The target is a plasmid-like protein from Pseudomonadota: MAAVTTSRRPSPLQRRVLIVLAALDAKRPGPVATRDIERVLEQGGDAPVYGPNLRASCRRMEAAGWLRTLRAPNLQLAVELTEAGRGIAEPLFRGQNARLKRHDND

The starting binder is a nanobody, numbered sequentially along its chain: QVQLVESGGGLVQPGGSLRLSCAASGFTISFASMTWVRQAPGKGPEWIAVINEIFGIRRTDSTKGRFTISRDNAKNTLYLQMTSLKPEDTALYYCAKENLFTGEIQYRGPGTQVTVSS

Here is the predicted structure of the unmutated complex.
Amino acid sequence: MAAVTTSRRPSPLQRRVLIVLAALDAKRPGPVATRDIERVLEQGGDAPVYGPNLRASCRRMEAAGWLRTLRAPNLQLAVELTEAGRGIAEPLFRGQNARLKRHDND
Amino acid sequence: QVQLVESGGGLVQPGGSLRLSCAASGFTISFASMTWVRQAPGKGPEWIAVINEIFGIRRTDSTKGRFTISRDNAKNTLYLQMTSLKPEDTALYYCAKENLFTGEIQYRGPGTQVTVSS
């Protein structure tokens, strides 16, 4: 029985989460607490991040097969990319790096 | 209240070195995208370098590797080490916090003047 498949694209929040996870995975692999992702999104961006929305988005990304979730010892939700998630996140990370090269004088 | 305050500028002879500092308050630079920009008289702003924990360090090719960006997270301070200075490096140098995802400048300091002259 073939599964019904739909093309999935990450939401704007999910794109930023995937970019952050790809960047951190390249430096130090392993699970990342959603509170740390929240801090990066807030300190690196320009708007607050509502933690319950972030956690719900992470669970939806797990359902999509892009990351797995786990519980840290203090009941914090933590996440890490799957192989499929890396396949989506790494091109987004590379594209983000390219867009931040704004020093080319035209 | 966010504040960025540059220091370390001044008059220096060609071939000299200078270290600029940027003390940040009101936010933590550890995960911020922090950049140095210079503006010479009568010219538009020129991006020099950026550092952040997520994407690392990127530098403009125009300084040919003579300028190195760094930071000390414990002091919440950003640095620009400039070496082999040339008269064309004369400019107002300022630090800024960028949005990590869009690259837009969110906050900037008033800058510190660097003048390279005999």
């Amino acid at each position: 029985m073939a599964a019904v498949t739909t093309s999935r694209r990450p939401s704007p929040l999910q794109r930023r989460v995937l970019i952050v996870l790809a960047a951190l995975d390249a430096k130090r692999p392993g699970p990342v607490a959603t509170r740390d992702i929240e801090r990066v999104l807030e300190q690196g961006g320009d708007a607050p991040v509502y933690g319950p929305n972030l956690r719900a988005s992470c669970r939806r990304m797990e359902a999509a097969g892009w990351l797995r979730t786990l519980r840290a010892p203090n009941l914090q939700l933590a996440v890490e990319l799957t192989e499929a998630g890396r396949g989506i996140a790494e091109p987004l990370f590379r594209g983000q790096n390219a867009r931040l090269k704004r020093h080319d004088n035209d | 209240q966010v504040q960025l305050v540059e220091s370390g500028g001044g008059l220096v002879q060609p071939g000299g070195s200078l270290r600029l500092s940027c003390a940040a308050s009101g936010f933590t630079i550890s995960f911020a995208s922090m950049t140095w920009v210079r503006q010479a008289p009568g010219k538009g702003p020129e991006w020099i370098a950026v550092i952040n924990e997520i994407f690392g360090i990127r530098r403009t090719d125009s300084t040919k590797g003579r300028f190195t960006i760094s930071r000390d997270n414990a002091k919440n301070t950003l640095y620009l080490q400039m070496t082999s200075l040339k008269p064309e490096d004369t400019a107002l140098y300022y630090c800024a916090k960028e949005n990590l995802f869009t690259g837009e400048i969110q906050y900037r300091g008033p800058g510190t003047q660097v003048t390279v002259s005999s």

Every structure and binding effect described here is predicted by computation rather than measured in a laboratory.

What is the expected effect on binding of mutating the binder's Phe55 to Met? Essentially none, so the starting design remains our template. In CDR2, the phenylalanine lies against the target's Ile19, Phe93, Gln96, Asn97 and Leu100, of which methionine keeps only Asn97 and Leu100. A new backbone hydrogen bond between binder Phe31 and target Gly44 may offset the loss.

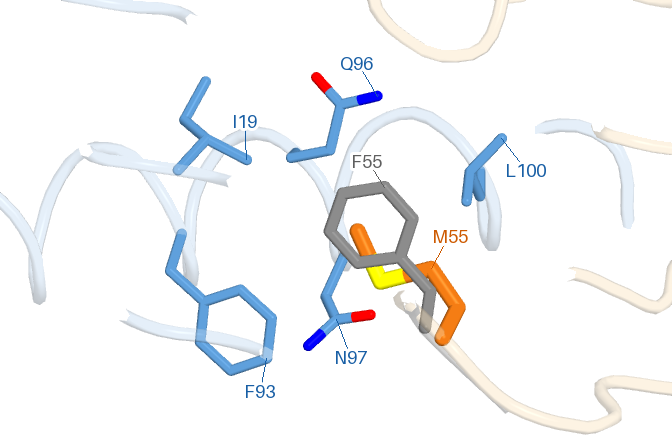
Phe55 to Met, with the old side chain gray, the new one orange, and target residues Ile19, Phe93, Gln96, Asn97 and Leu100 blue. The close-ups each come from a single predicted structure, whose polar contacts are dashed; the description keeps to bonds found in a majority of the models.

Would Thr102 to Val, in CDR3, strengthen the binder's grip? No, it is predicted to weaken it. Threonine only grazes the target's Arg16 and Gln96, and the valine candidate cannot be placed reliably. The mutation trades a hydroxyl for a methyl, but such faint contacts do not explain the cost.

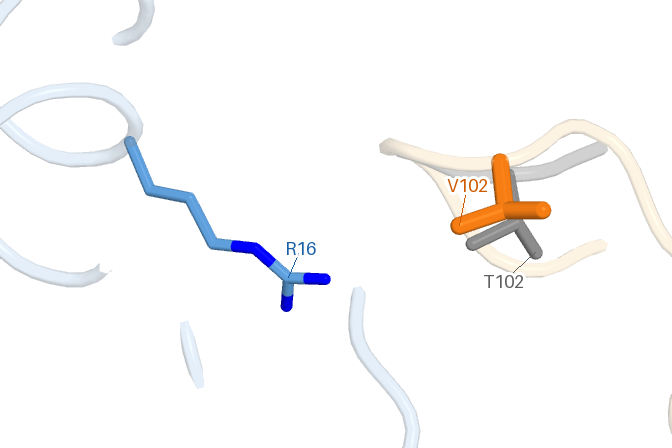
Thr102 to Val, beside the target's Arg16.

How would the binder's Asn99 to Leu change the interaction? It would greatly weaken it, by prediction. This CDR3 asparagine rests on target Gly45 and hydrogen-bonds to Asp46, while leucine yields no dependable model of the complex. A greasy side chain probably suits this polar loop of the target poorly.

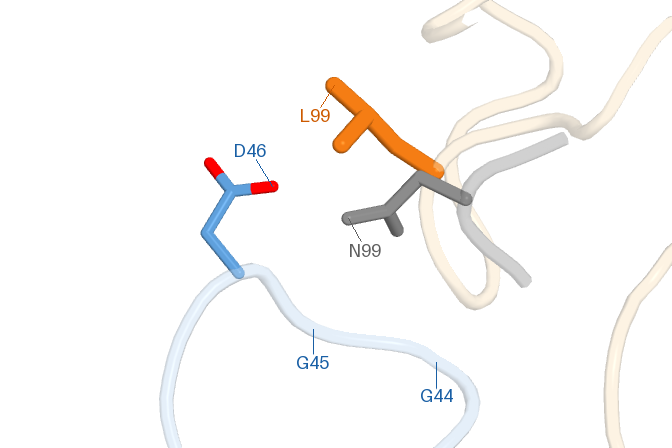
Asn99 to Leu, with target residues Gly44, Gly45 and Asp46.

What should we expect from Phe101 to Tyr, also in CDR3? Binding is expected to fall sharply. The phenyl ring sits among the target's Arg16, Val20, Leu41 and Gly45, and the residue's backbone hydrogen-bonds to Gln96. With tyrosine the binder's placement becomes uncertain, which suggests that this partly hydrophobic site has trouble accommodating a hydroxyl.

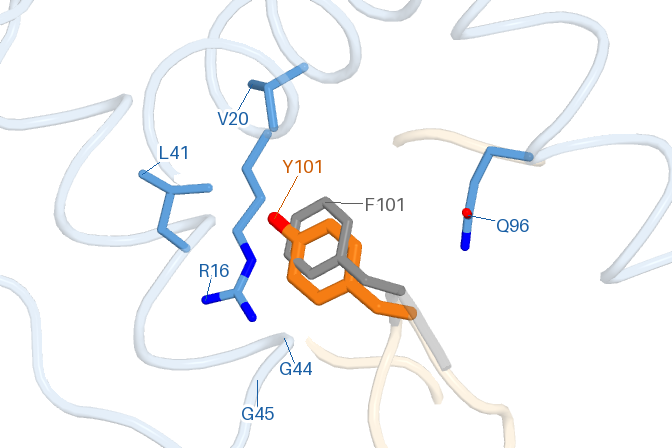
Phe101 to Tyr, among target residues including Arg16, Val20, Leu41 and Gln96.

Would Phe101 to Asn together with Gly103 to Glu tighten the binder's hold? No, the predicted hold is far weaker, with no trustworthy bound arrangement. Asparagine gives up the ring's hydrophobic surface, and glutamate replaces a flexible glycine whose backbone hydrogen-bonds to target Arg102. Either could do harm, and this candidate cannot separate them.

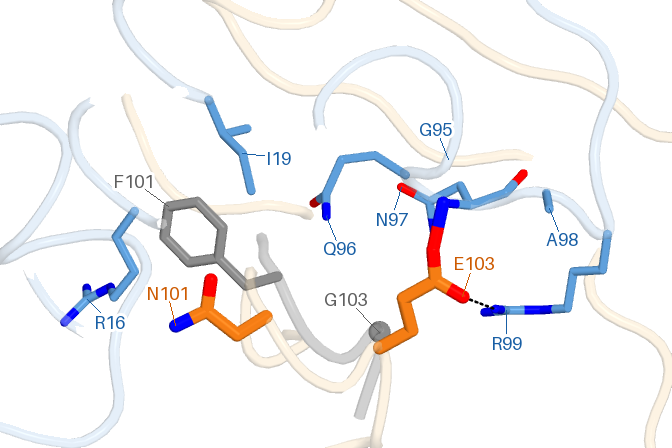
Phe101 to Asn and Gly103 to Glu, with the target's Arg16, Ile19 and Gly95 through Arg99.

How would Glu53 to Pro, in CDR2, alter the interaction? It would strengthen it in the model, and this candidate becomes the template. Glutamate's salt bridges to target Lys27 and Arg28 disappear, but the backbone hydrogen bond to Lys27 survives. Binder Ile54 shifts from the target's Leu24 and Val40 to Val20 and Phe93, and the backbone of binder Thr28 gains a hydrogen bond to target Gln43. Proline may hold the loop in a shape worth more than the charge pairing.

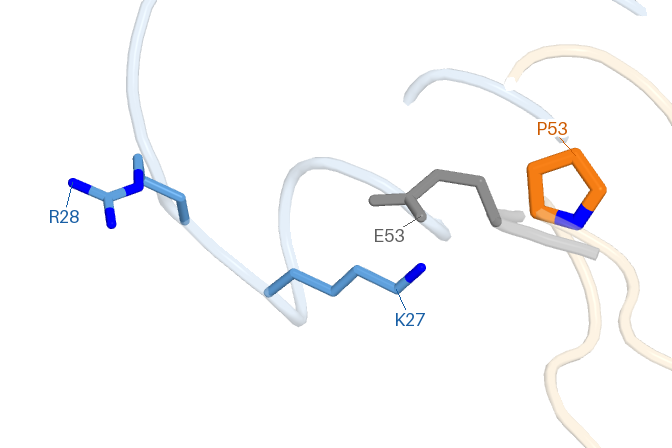
Glu53 to Pro, next to the target's Lys27 and Arg28.

What effect should the neighboring Ile54 to Leu have? It is expected to enhance binding, so Leu54 joins Pro53 in the template. Leucine keeps the contacts with target Val20 and Ala23 and lets go of Phe93. Meanwhile binder Arg58 settles against target Lys101 and escapes the like charge of target Arg102. The gain may come from that relief, or from leucine's different branching fitting the helix better.

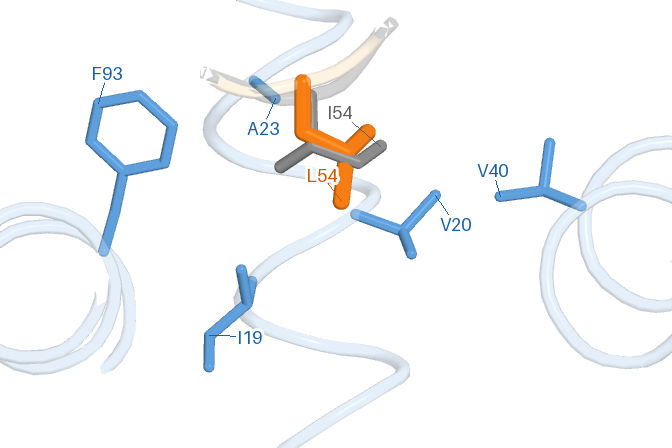
Ile54 to Leu, with target residues Ile19, Val20, Ala23, Val40 and Phe93.

Would Phe31 to Leu plus Phe55 to Thr improve the binder's grip? No, the computed grip is much looser. In CDR1, Leu31 still meets the target's Arg39 and Gln43 but misses Val40. Thr55 retains target Phe93 and Asn97 while losing Ile19, Gln96 and Leu100. Shrinking both aromatic residues probably sacrifices too much packing, though neither can be blamed alone.

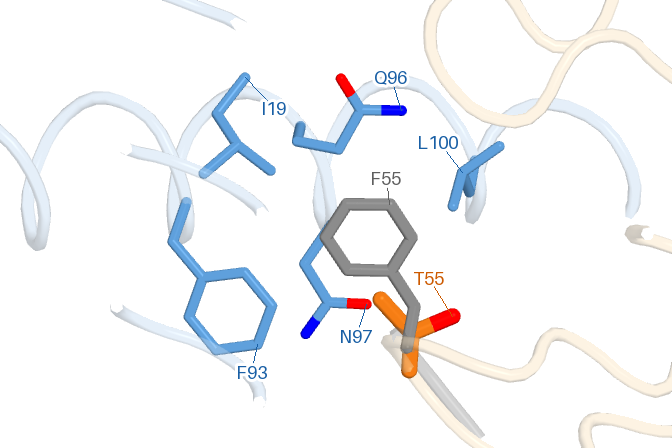
Phe55 to Thr, facing the target's Ile19, Phe93, Gln96, Asn97 and Leu100.

How would the binder's Pro53 to Ser affect the interaction? It is predicted to weaken it, so proline stays. Both residues make the same backbone hydrogen bond to target Lys27, so the contacts offer no explanation. Since proline outdoes both serine and glutamate, its restraint on the backbone is a plausible reason.

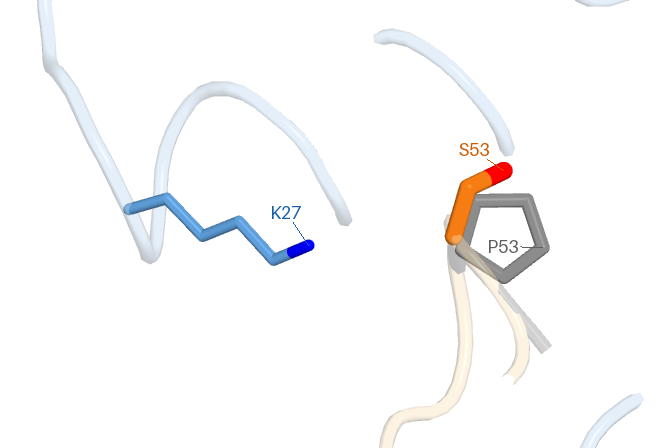
Pro53 to Ser, beside the target's Lys27.

What is the likely effect of the binder's Phe101 to Arg? Binding is expected to diminish greatly. In this template the ring touches the target's Arg16, Ile19, Val20, Leu41 and Gln96, whereas arginine produces no convincing complex. A positive charge is presumably unwelcome among hydrophobic residues and beside another arginine.

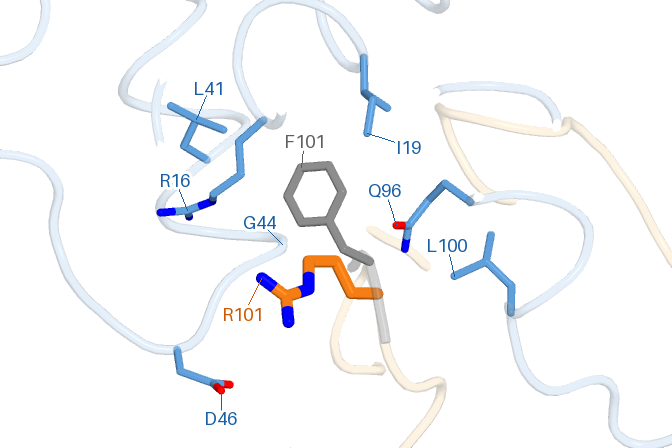
Phe101 to Arg, with target residues including Arg16, Ile19, Leu41, Asp46 and Gln96.

Would Thr28 to Ser with Leu54 to Ile help the binder hold on? No, predicted binding weakens. Ser28 merely brushes target Gln43, without threonine's backbone hydrogen bond. Ile54 regains target Phe93 alongside Val20 and Ala23, yet isoleucine has already fared worse than leucine in a direct comparison. That reversal probably contributes, while serine's share is unknown.

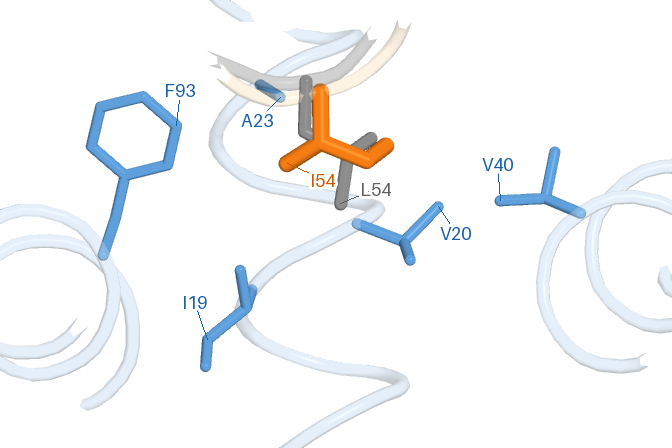
Leu54 to Ile, among the target's Ile19, Val20, Ala23, Val40 and Phe93.

How would Lys97 to Leu and Asn99 to His, both in CDR3, change the interaction? Together they would weaken it, according to the prediction. Histidine leans on target Gly45 and hydrogen-bonds to Asp46, where this template's asparagine makes only glancing contact. Leucine, however, cannot reproduce lysine's hydrogen bond to the backbone of target Gln43. That loss may outweigh the gain, but neither mutation is tested alone.

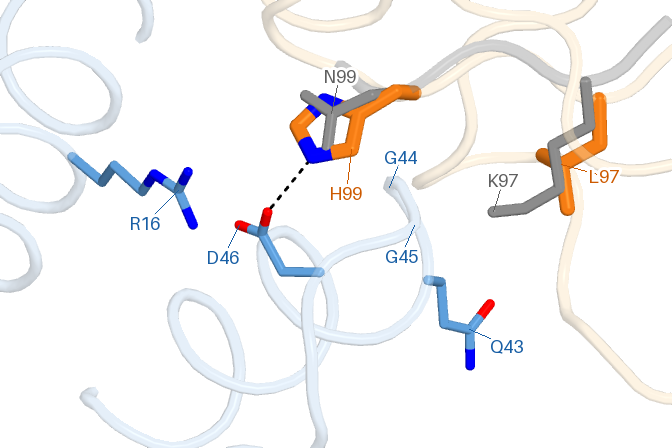
Lys97 to Leu and Asn99 to His, with the target's Arg16 and Gln43 through Asp46.

What do we expect from the binder's Phe101 to Tyr now that Pro53 and Leu54 are in place? Again, a large drop in predicted binding. This time the tyrosine can be placed: it keeps the target's Arg16, Ile19 and Gln96, including the backbone hydrogen bond, but loses Val20 and Leu41. The hydroxyl seems to keep the ring from seating against those hydrophobic residues.

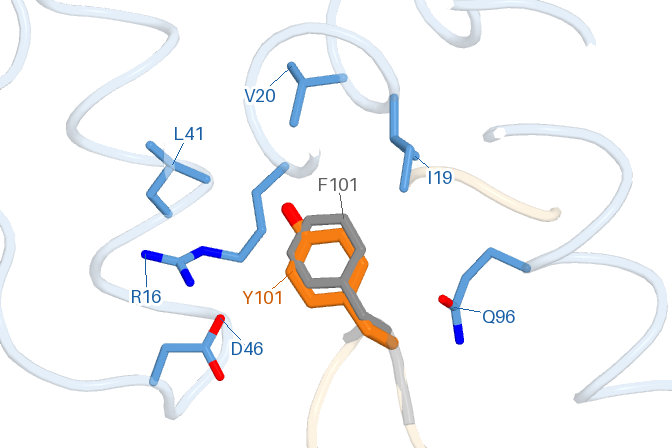
Phe101 to Tyr, with target residues Arg16, Ile19, Val20, Leu41, Asp46 and Gln96.

Would mutating the binder's Leu100 to Phe strengthen its grip? No, it is predicted to weaken it severely. Leucine nestles against target Val40 and Gly44 and forms a backbone-to-backbone hydrogen bond with that glycine. Phenylalanine leaves the binding geometry unresolved, perhaps because a broad, rigid ring prevents so close an approach.

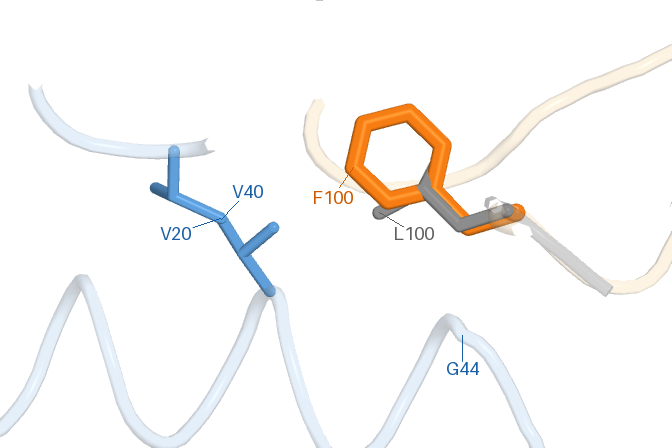
Binder Leu100 to Phe, near the target's Val20, Val40 and Gly44.

What is the expected effect of pairing Phe31 to Tyr with Asn99 to Lys in the binder? Binding is expected to improve, and both mutations enter the template. Tyrosine preserves the ring's contacts with target Arg39, Val40 and Gln43. Lysine lies against target Gly45 and Asp46, which asparagine only skims, and the backbones of binder Leu100 and Phe101 gain hydrogen bonds to Asp46. A positive side chain plausibly suits that acidic spot, but the credit belongs to the pair.

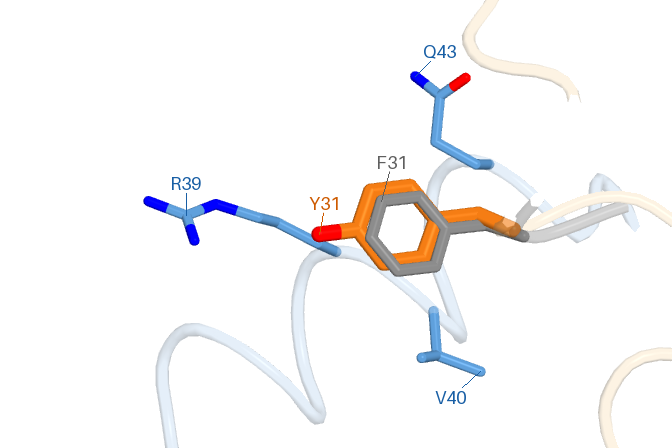
Phe31 to Tyr, against the target's Arg39, Val40 and Gln43.

How would Arg58 to Tyr, in CDR2, change the interaction? It would weaken it considerably in the model. Arginine's hydrogen bond to target Asn97 gives way to a contact between tyrosine and target Leu100, and the binder sits differently on the target. With that rearrangement, the loss cannot be pinned on the missing bond alone.

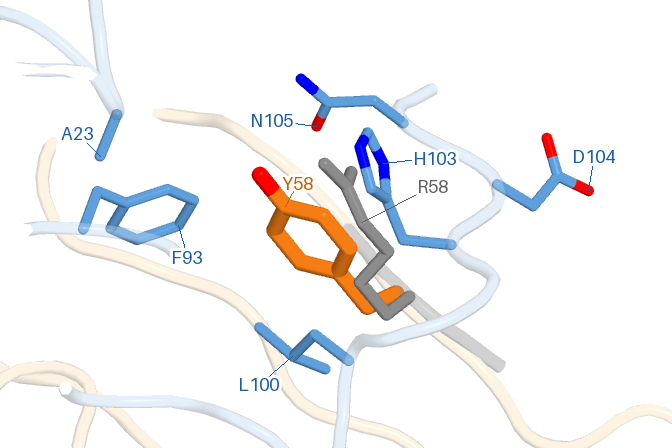
Arg58 to Tyr, with the old binder laid onto the new pose, near target residues including Phe93, Leu100 and His103.

Would Tyr31 to Glu with Val50 to Gln give the binder a firmer hold? No, the predicted hold is weaker. Glu31 forms a salt bridge with target Arg39 and keeps Gln43 but loses Val40, and binder Thr28 loses its hydrogen bond to Gln43. Position 50 only trades a faint touch on target His103 for one on Leu100. The salt bridge may be poor compensation for the ring, although Gln50 could also be responsible.

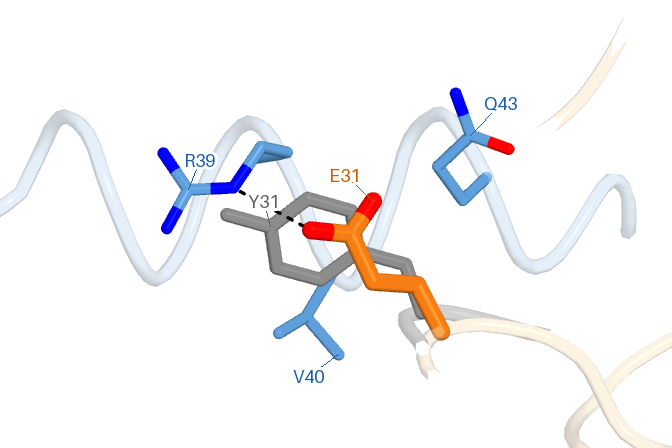
Tyr31 to Glu, with target residues Arg39, Val40 and Gln43.

What should the binder's Phe101 to Glu do to binding? It is expected to diminish it drastically, so the template stands. Phenylalanine here contacts the target's Arg16, Ile19, Leu41, Asp46 and Gln96, while the glutamate candidate finds no clear placement. Even with Arg16 nearby, a carboxylate probably fits badly beside hydrophobic residues and Asp46.

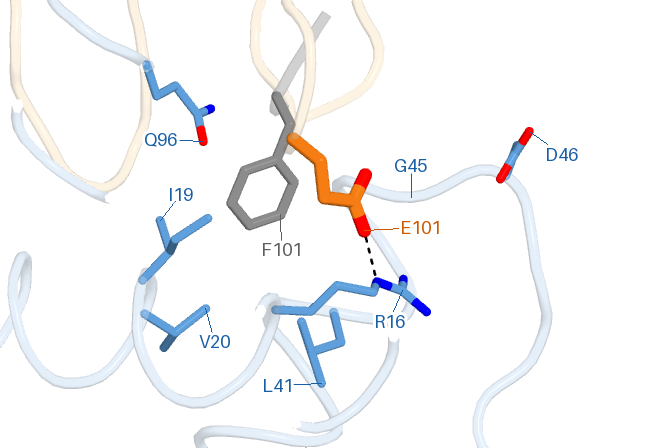
Phe101 to Glu, among target residues including Arg16, Ile19, Leu41, Asp46 and Gln96.

The best design carries Phe31 to Tyr, Glu53 to Pro, Ile54 to Leu and Asn99 to Lys, and is predicted to bind far better than the start, through a confidently modelled interface: QVQLVESGGGLVQPGGSLRLSCAASGFTISYASMTWVRQAPGKGPEWIAVINPLFGIRRTDSTKGRFTISRDNAKNTLYLQMTSLKPEDTALYYCAKEKLFTGEIQYRGPGTQVTVSS

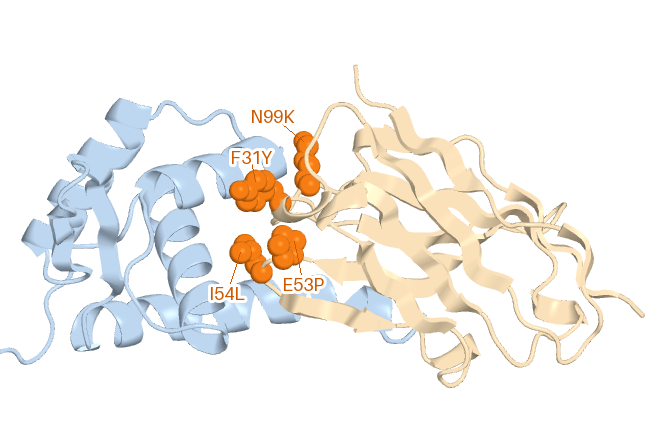
The whole final complex, with the target pale blue, the binder pale orange and the side chains that differ from the start as orange spheres.

So what does this target want from a binder? In CDR3, the predictions favor phenylalanine at 101, against the target's Arg16, Ile19 and Leu41, and leucine at 100, close to target Gly44. Around them they favor polar residues: Lys97 bonding to the backbone of target Gln43, with Lys99 and Thr102 beside target Asp46. In CDR2 they favor a rigid proline at 53, leucine at 54 on target Val20 and Ala23, a sizeable hydrophobic residue such as phenylalanine or methionine at 55, and arginine at 58. In CDR1 they favor an aromatic ring at 31 that reaches target Val40, although the evidence for that ring and for both lysines comes from paired mutations.

The predictions argue against a hydroxyl or a charge at binder position 101, phenylalanine at 100, tyrosine at 58, and purely hydrophobic replacements at 99 or 102. They also give little reason to chase salt bridges at the expense of packing or loop shape.